The antibody Fv studied here covered a largely helical face of an excisionase family DNA-binding protein from Pseudomonadota. This surface combined leucines and a tyrosine with acidic side chains and exposed backbone. All structures and outcomes were computed, so each statement about binding is a prediction drawn from a modeled interface rather than a measurement.

Target sequence: MNQQHLQRGAQPPQSDLLTTEQAAAYLGVKPRSLEVWRCVGRYGLPYLKVGRLVRYRQSDLDAFLERNVRVDHAA

Starting design: VH: EVQLVESGGGLVQPGGSLRLSCAASGFKIKLGRMHWVRQAPGKGLEWVASILPSMDSTSYADSVKGRFTISADTSKNTAYLQMNSLRAEDTAVYYCARLSIIKPPPASLYIYWGQGTLVTVSS VL: DIQMTQSPSSLSASVGDRVTITCRASQSISSLLAWYQQKPGKAPKLLIYSASYLDSGVPSRFSGSRSGTDFTLTISSLQPEDFATYYCQQNYDIAWTFGQGTKVEIK

Computed backbone of the complex, before any changes:
Amino acid sequence: MNQQHLQRGAQPPQSDLLTTEQAAAYLGVKPRSLEVWRCVGRYGLPYLKVGRLVRYRQSDLDAFLERNVRVDHAA
Amino acid sequence: EVQLVESGGGLVQPGGSLRLSCAASGFKIKLGRMHWVRQAPGKGLEWVASILPSMDSTSYADSVKGRFTISADTSKNTAYLQMNSLRAEDTAVYYCARLSIIKPPPASLYIYWGQGTLVTVSS
Amino acid sequence: DIQMTQSPSSLSASVGDRVTITCRASQSISSLLAWYQQKPGKAPKLLIYSASYLDSGVPSRFSGSRSGTDFTLTISSLQPEDFATYYCQQNYDIAWTFGQGTKVEIK
């Protein structure tokens, strides 16, 4: 697993965070694509681990969108 | 306050073209997905197209592929639907919609809708 | 595309009745489902988002639930203003799909 850095201050409550499915729907990619991106460390999209669960901050998703990253449709 | 205002509907003959506009306020269209959804008279809702302007990502329903083009002008905060080769079955109210994340907890996906604009395709 | 199979297509009920409308997704969509109410000549009005959360201003007689790929909208005590057509909608995939609608008629 290739993790993004977790030095972004205290973790917000889990209820403020998005699941992989919610984040994928927001970005318009498949949930499997986000799973692959995490595994290989692609595109620099940060995520959090809450126990064994993966979560996303909206601010990180919006910053990702601001960067105008072109993503592979199949991954 | 989030607002979506559609315009550009009207009467057009089969084979004609029309461009719909969706003027957005209260958010930047660059940072979220914009959608067009239509409803033919007496029928259900049908998704037509979406765009995520920041990634230049577009998607279309099979019923409109090759005839309709969704686009965005982020400087005007406006999405467009260019409709070409119009057919009688394209007659519908066309709604603009915006997929957003809302808080407070739990964080959720939420959709804002415009009021709709009527397109009538008839001889 | 993800098919949303909604049932029933129509129903008649009396004021005060408990009304249940169901929607089945053809695959897992997590809880990424919304319910809408639509009255003639009006845009759809959001009732419930994320399967179970009431939108602001929606009366508490409306509720939503999920069991796997089955989703339920319940009106606990039908009121005259609830005469409308109801739609489910998945926002899991880029290509949104809607149930075909349920027309609720007040006897």

Numbering runs sequentially along each chain, without an antibody numbering scheme. Binder residues are marked heavy or light, and all others belong to the target. At the outset, heavy CDR-H1 and CDR-H2 lay against Y26 to G28, L65 and E66, CDR-H3 reached S15, L18 and Q22, and the light chain covered E21 and P31. Each trial mutated the reference, the best design up to that point.

## Trial 1: heavy 103 and light 92

Heavy K103→L replaced a lysine that grazed Q58, and light Y92→R a tyrosine packed against E21 and P31. The variant ranked lower. The leucine made only glancing contacts, while the arginine kept P31 but lost E21, suggesting that a complementary charge did not make up for the ring's packing.

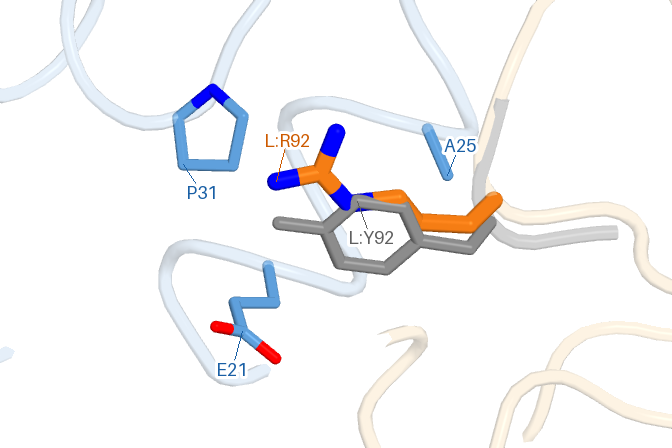
Light Y92→R beside E21, A25 and P31, with the old side chain in gray, the new one in orange and target residues in blue. These views use one predicted model apiece and draw its polar contacts as dashes; the text goes by what most predictions agree on, which may be fewer bonds.

## Trial 2: heavy 31 and light 94

Heavy L31, which packed on E66 and hydrogen-bonded to Y26 through its backbone, was changed (L31→G) together with light I94→V, where isoleucine rested on G28. Predicted binding was much weaker. Valine still reached G28, but glycine lost both the packing and the bond, making it the likelier cause.

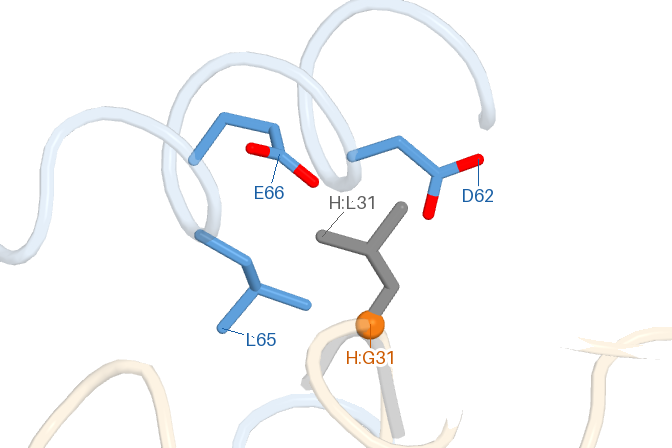
Heavy L31→G with target D62, L65 and E66.

## Trial 3: heavy 31 and 52

Heavy L31→F altered the same contact with Y26 and E66, while heavy L52→A shortened a leucine lying on L27 and L65. This design was a far poorer predicted binder. Phenylalanine packed on D62, L65 and E66 without the Y26 bond, and alanine scarcely reached L27. Either loss could have mattered.

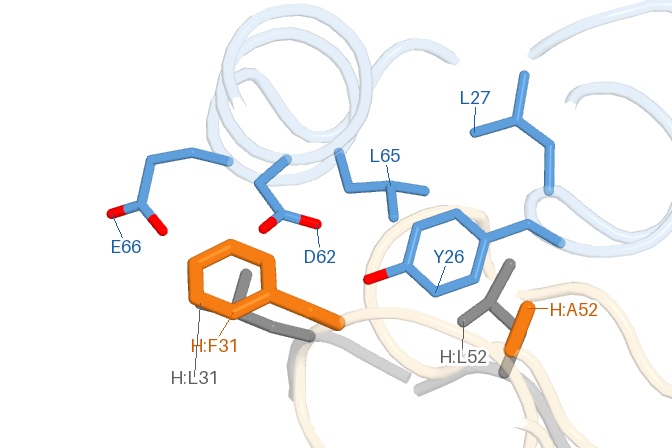
Heavy L31→F and L52→A with target Y26, L27, D62, L65 and E66.

## Trial 4: heavy 31 and 52 again

Heavy L31→F, beside Y26 and E66, was next paired with heavy L52→G, removing the side chain that met L27 and L65. The pair ranked far lower. The model found no reliable placement, so contacts could not explain the result.

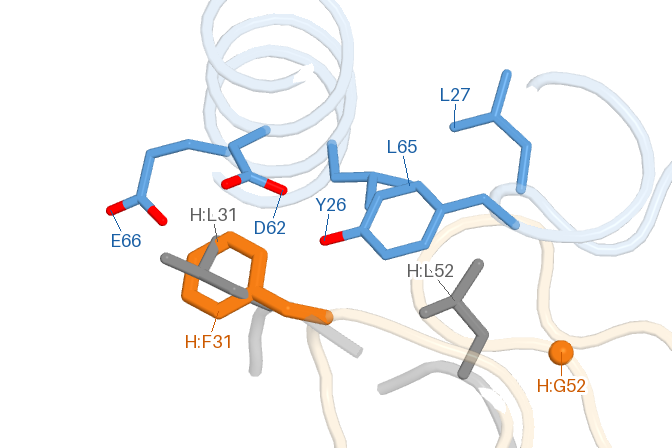
Heavy L31→F and L52→G with target Y26, L27, D62, L65 and E66.

## Trial 5: heavy 107 and light 94

Heavy A107→H enlarged an alanine that packed on D16 and L18 and whose backbone bonded to S15 and Q22; light I94→N changed the contact with G28. Together they were predicted to impair binding severely. Histidine gained a bond to the D16 backbone but lost L18 and Q22, perhaps through crowding, and asparagine only brushed G28.

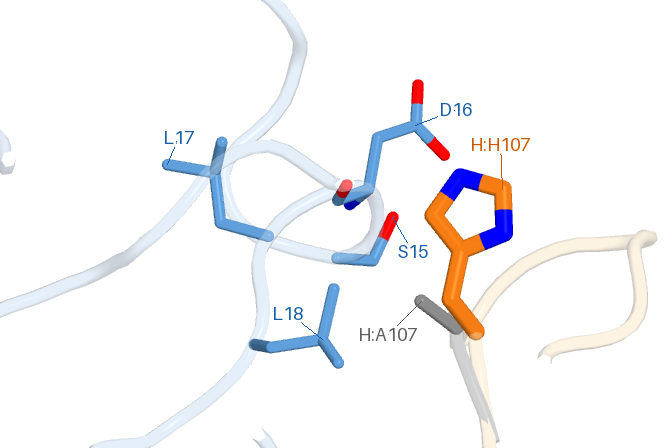
Heavy A107→H with target S15, D16, L17 and L18.

## Trial 6: heavy 103 and 105

Heavy K103→Y and heavy P105→E replaced residues in faint contact with Q58 and S15, respectively. The ranking was essentially unchanged. Tyrosine hydrogen-bonded to Q58 and glutamate stayed marginal, while heavy A107 lost L18, so gains and losses may have canceled.

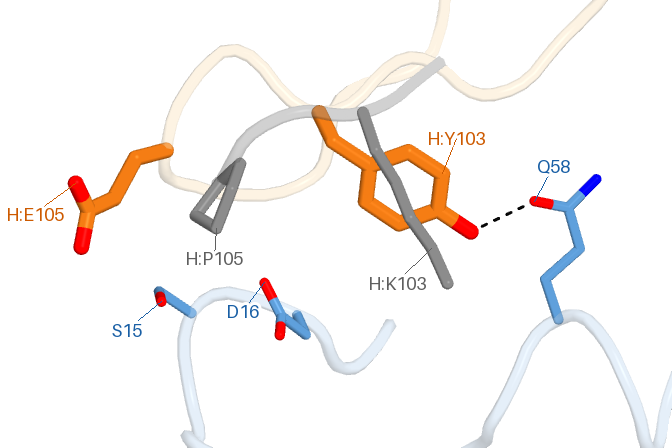
Heavy K103→Y and P105→E with target S15, D16 and Q58.

## Trial 7: heavy 54 and light 32

Heavy S54→H put a ring where serine met L65, and light L32→Y put another where leucine met E21 and Q22. The design was predicted to bind far worse. Crowding was plausible, but the modeled complex was too uncertain to show it.

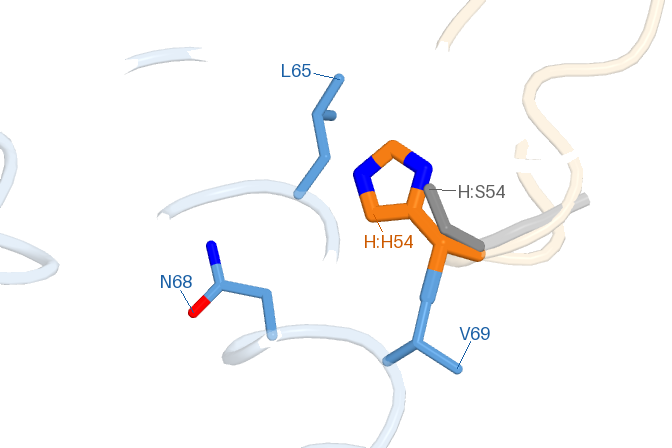
Heavy S54→H with target L65, N68 and V69.

## Trial 8: heavy 107 and light 94 again

Heavy A107→Y replaced the alanine held against S15, D16, L18 and Q22, and light I94→H the isoleucine on G28. The variant fell far below the reference. Histidine retained G28, whereas tyrosine packed on S15 and L17, giving up D16, L18 and the S15 backbone bond. The large ring probably displaced the loop.

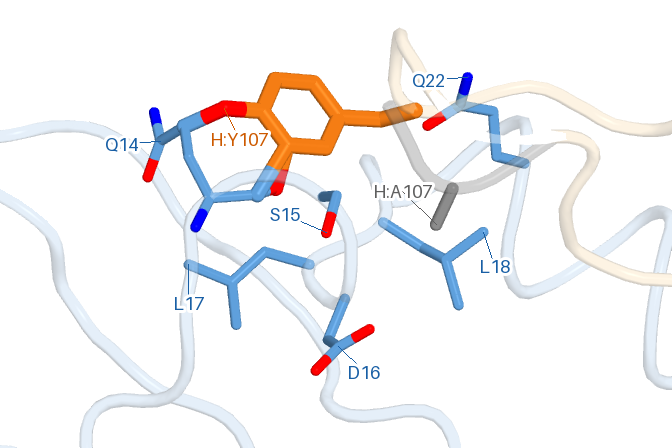
Heavy A107→Y with target Q14 to L18 and Q22.

## Trial 9: heavy 52 and 57

Heavy L52→N made the contact with L27 and L65 polar, and heavy S57→D charged a position with no consistent target contact. This design was predicted to bind more tightly and became the reference. Asparagine hydrogen-bonded to the L27 backbone, and aspartate packed against and bonded to H73. These polar partners seemingly outweighed the lost leucine packing, although neither mutation was tested alone.

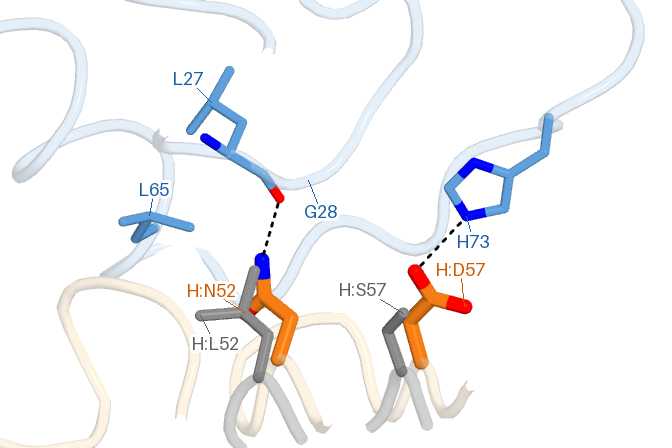
Heavy L52→N and S57→D with target L27, G28, L65 and H73.

## Trial 10: heavy 30 and 54

Heavy K30→Y removed a salt bridge to E66 and a hydrogen bond to N68; heavy S54→T altered a serine that touched L65 and bonded to its backbone. The result was a poorer predicted binder. Tyrosine bonded to E66, but threonine packed without the L65 bond. Heavy K28 also lost its E66 salt bridge and heavy L31 its Y26 bond, which suggested that added packing compensated poorly for polar contacts.

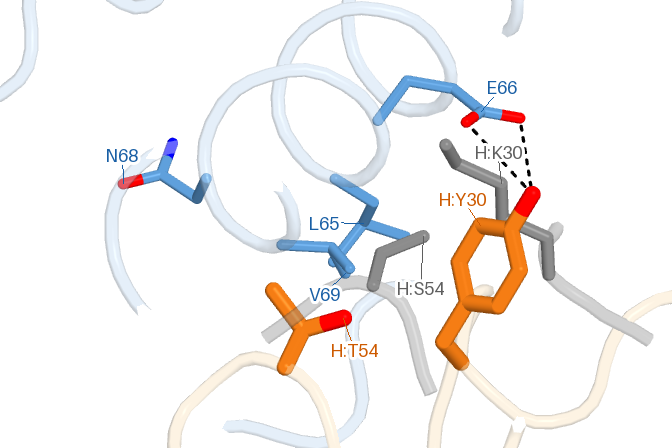
Heavy K30→Y and S54→T with target L65, E66, N68 and V69.

## Trial 11: heavy 33 and 106

Heavy R33→V shortened an arginine lying on L27 and G28, and heavy P106→S replaced a proline that now lacked a stable contact. The pair was predicted to improve binding, and both mutations entered the reference. Valine barely reached the target, while serine packed on S15. Removing a bulky charge from an uncharged patch may have helped, as may a more flexible CDR-H3.

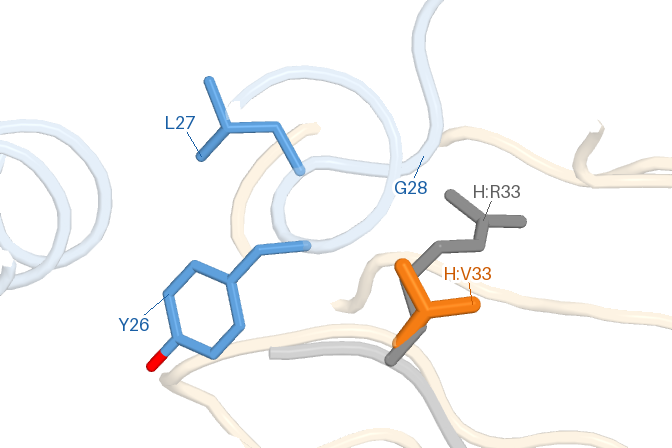
Heavy R33→V with target Y26, L27 and G28.

## Trial 12: heavy 32 and 107

Heavy G32→E added a charge where glycine skimmed Y26 and L65, and heavy A107→M lengthened the alanine beside S15, D16, L18 and Q22. The variant was predicted to bind much more weakly. Methionine kept the alanine's contacts and added L17, so its contacts did not explain the decline. Glutamate found no partner and may have been unfavorable near acidic D62 and E66.

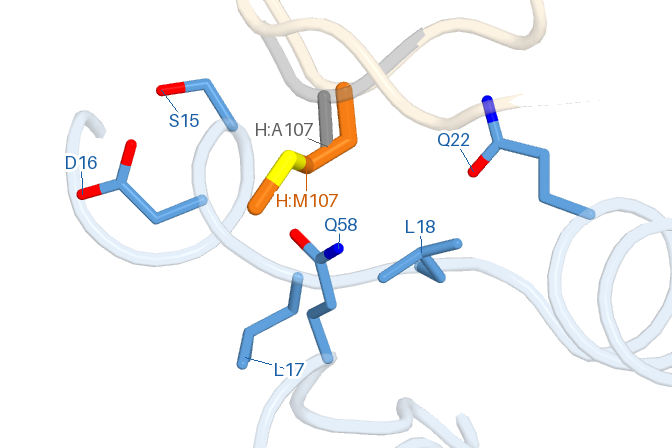
Heavy A107→M with target S15 to L18, Q22 and Q58.

## Trial 13: heavy 56 and 101

Heavy D56→S changed an aspartate resting on R70, and heavy I101→V trimmed an isoleucine set against L18, Y26 and Q58. Predicted binding hardly moved. Serine hydrogen-bonded to R70 and valine kept all the isoleucine's partners, so both apparently filled the old roles.

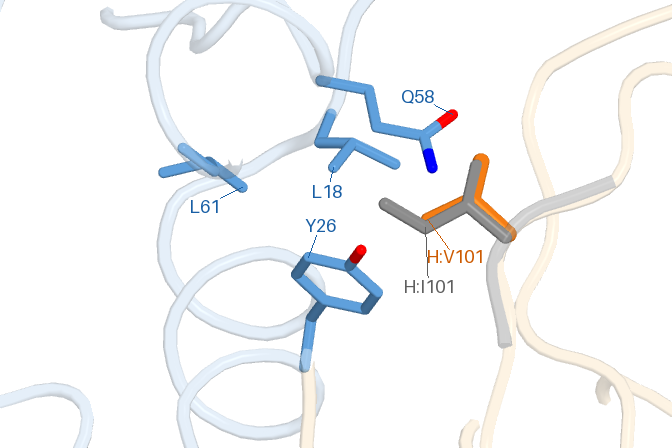
Heavy I101→V with target L18, Y26, Q58 and L61.

## Trial 14: heavy 31 and 109

Heavy L31→F replaced a leucine now bonded to Y26 and packed on D62, L65 and E66; heavy L109→G removed a side chain touching Q22. The design ranked far lower. Phenylalanine kept the packing but again lacked the Y26 bond, and glycine lost Q22. Both losses could have contributed.

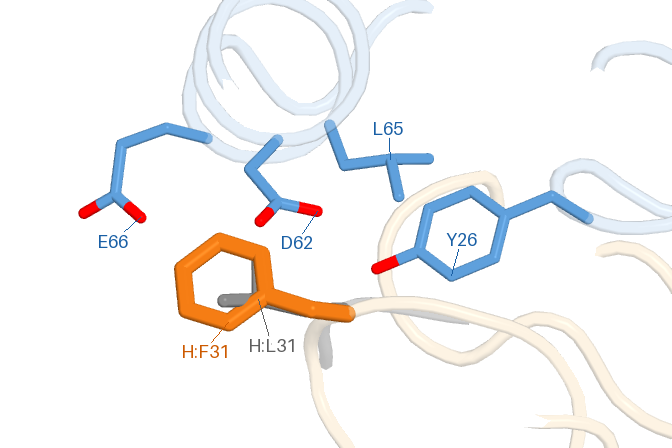
Heavy L31→F with target Y26, D62, L65 and E66.

## Trial 15: heavy 31 and 109 again

Heavy L31→Y and heavy L109→I probed the same contacts, the first with Y26, D62, L65 and E66 and the second with Q22. This variant ranked about level with the reference. Tyrosine preserved the Y26 bond and added one to E66, while isoleucine held Q22. A ring was therefore tolerable at heavy 31, perhaps when its hydroxyl could engage the acidic surface.

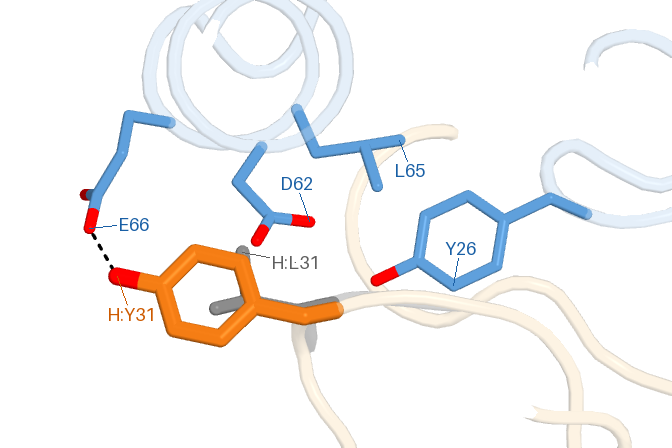
Heavy L31→Y with target Y26, D62, L65 and E66.

## Trial 16: heavy 54 and 57

Heavy S54→G removed a serine bonded to L65 and R70, and heavy D57→S the aspartate bonded to H73. No clear change in predicted binding followed. Both new residues made only slight contact, while heavy M55 shifted from L27 toward L65 and V71. The lost bonds thus seemed dispensable, which cast doubt on the aspartate's share in trial 9.

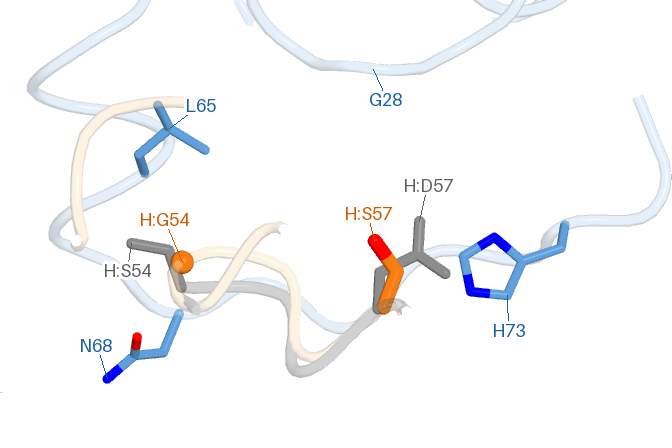
Heavy S54→G and D57→S with target G28, L65, N68 and H73.

## Trial 17: heavy 33 and 54

Heavy V33→R restored arginine where valine grazed Y26 to G28, and heavy S54→L replaced the serine bonded to L65 and R70. The combination was predicted to bind worse. Arginine packed on G28 and leucine on L65 and E66, but heavy K28 and K30 lost contacts with E66. The leucine may have crowded them, though the arginine could also have been responsible.

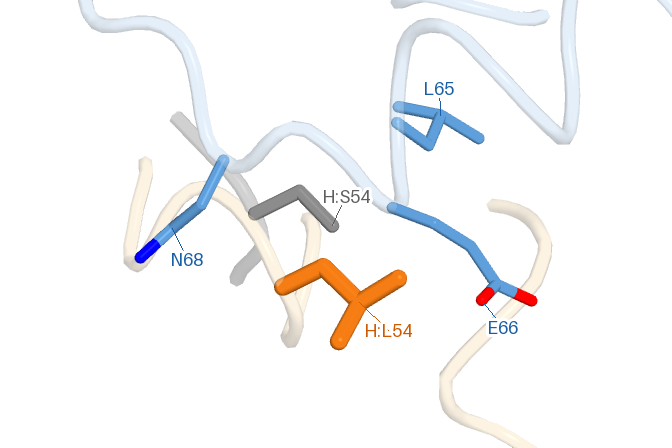
Heavy S54→L with target L65, E66 and N68.

## The resulting design

The best design came from trial 11 and carried heavy R33→V, L52→N, S57→D and P106→S. It ranked far higher than the start, with a confidently modeled interface.

Final design: VH: EVQLVESGGGLVQPGGSLRLSCAASGFKIKLGVMHWVRQAPGKGLEWVASINPSMDDTSYADSVKGRFTISADTSKNTAYLQMNSLRAEDTAVYYCARLSIIKPPSASLYIYWGQGTLVTVSS VL: DIQMTQSPSSLSASVGDRVTITCRASQSISSLLAWYQQKPGKAPKLLIYSASYLDSGVPSRFSGSRSGTDFTLTISSLQPEDFATYYCQQNYDIAWTFGQGTKVEIK

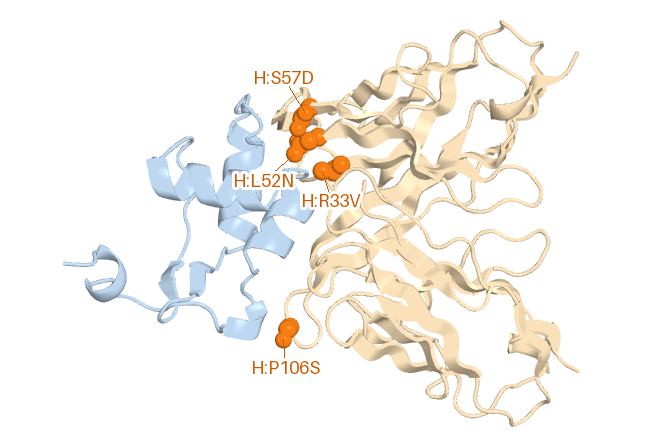
The final complex, with the target in pale blue, the binder in pale orange and side chains differing from the start as orange spheres.

Because mutations came in pairs, preferences at single positions remained inferences. The predictions favored leucine or tyrosine at heavy 31, with its backbone bond to Y26 intact, and lysines at heavy 28 and 30 near E66. They favored asparagine at heavy 52 for the L27 backbone, valine over arginine at heavy 33, and serine or glycine at heavy 54. In CDR-H3, they favored serine at heavy 106, alanine at heavy 107 against S15 to L18, and branched aliphatic residues at heavy 101 and 109 for the surface around L18, Q22 and Y26. Light L32, Y92 and I94, covering E21, Q22, P31 and G28, were best retained. The predictions argued against larger side chains at heavy 32, 54 and 107, phenylalanine at heavy 31, and paring heavy 31, 52 or 109 down to glycine.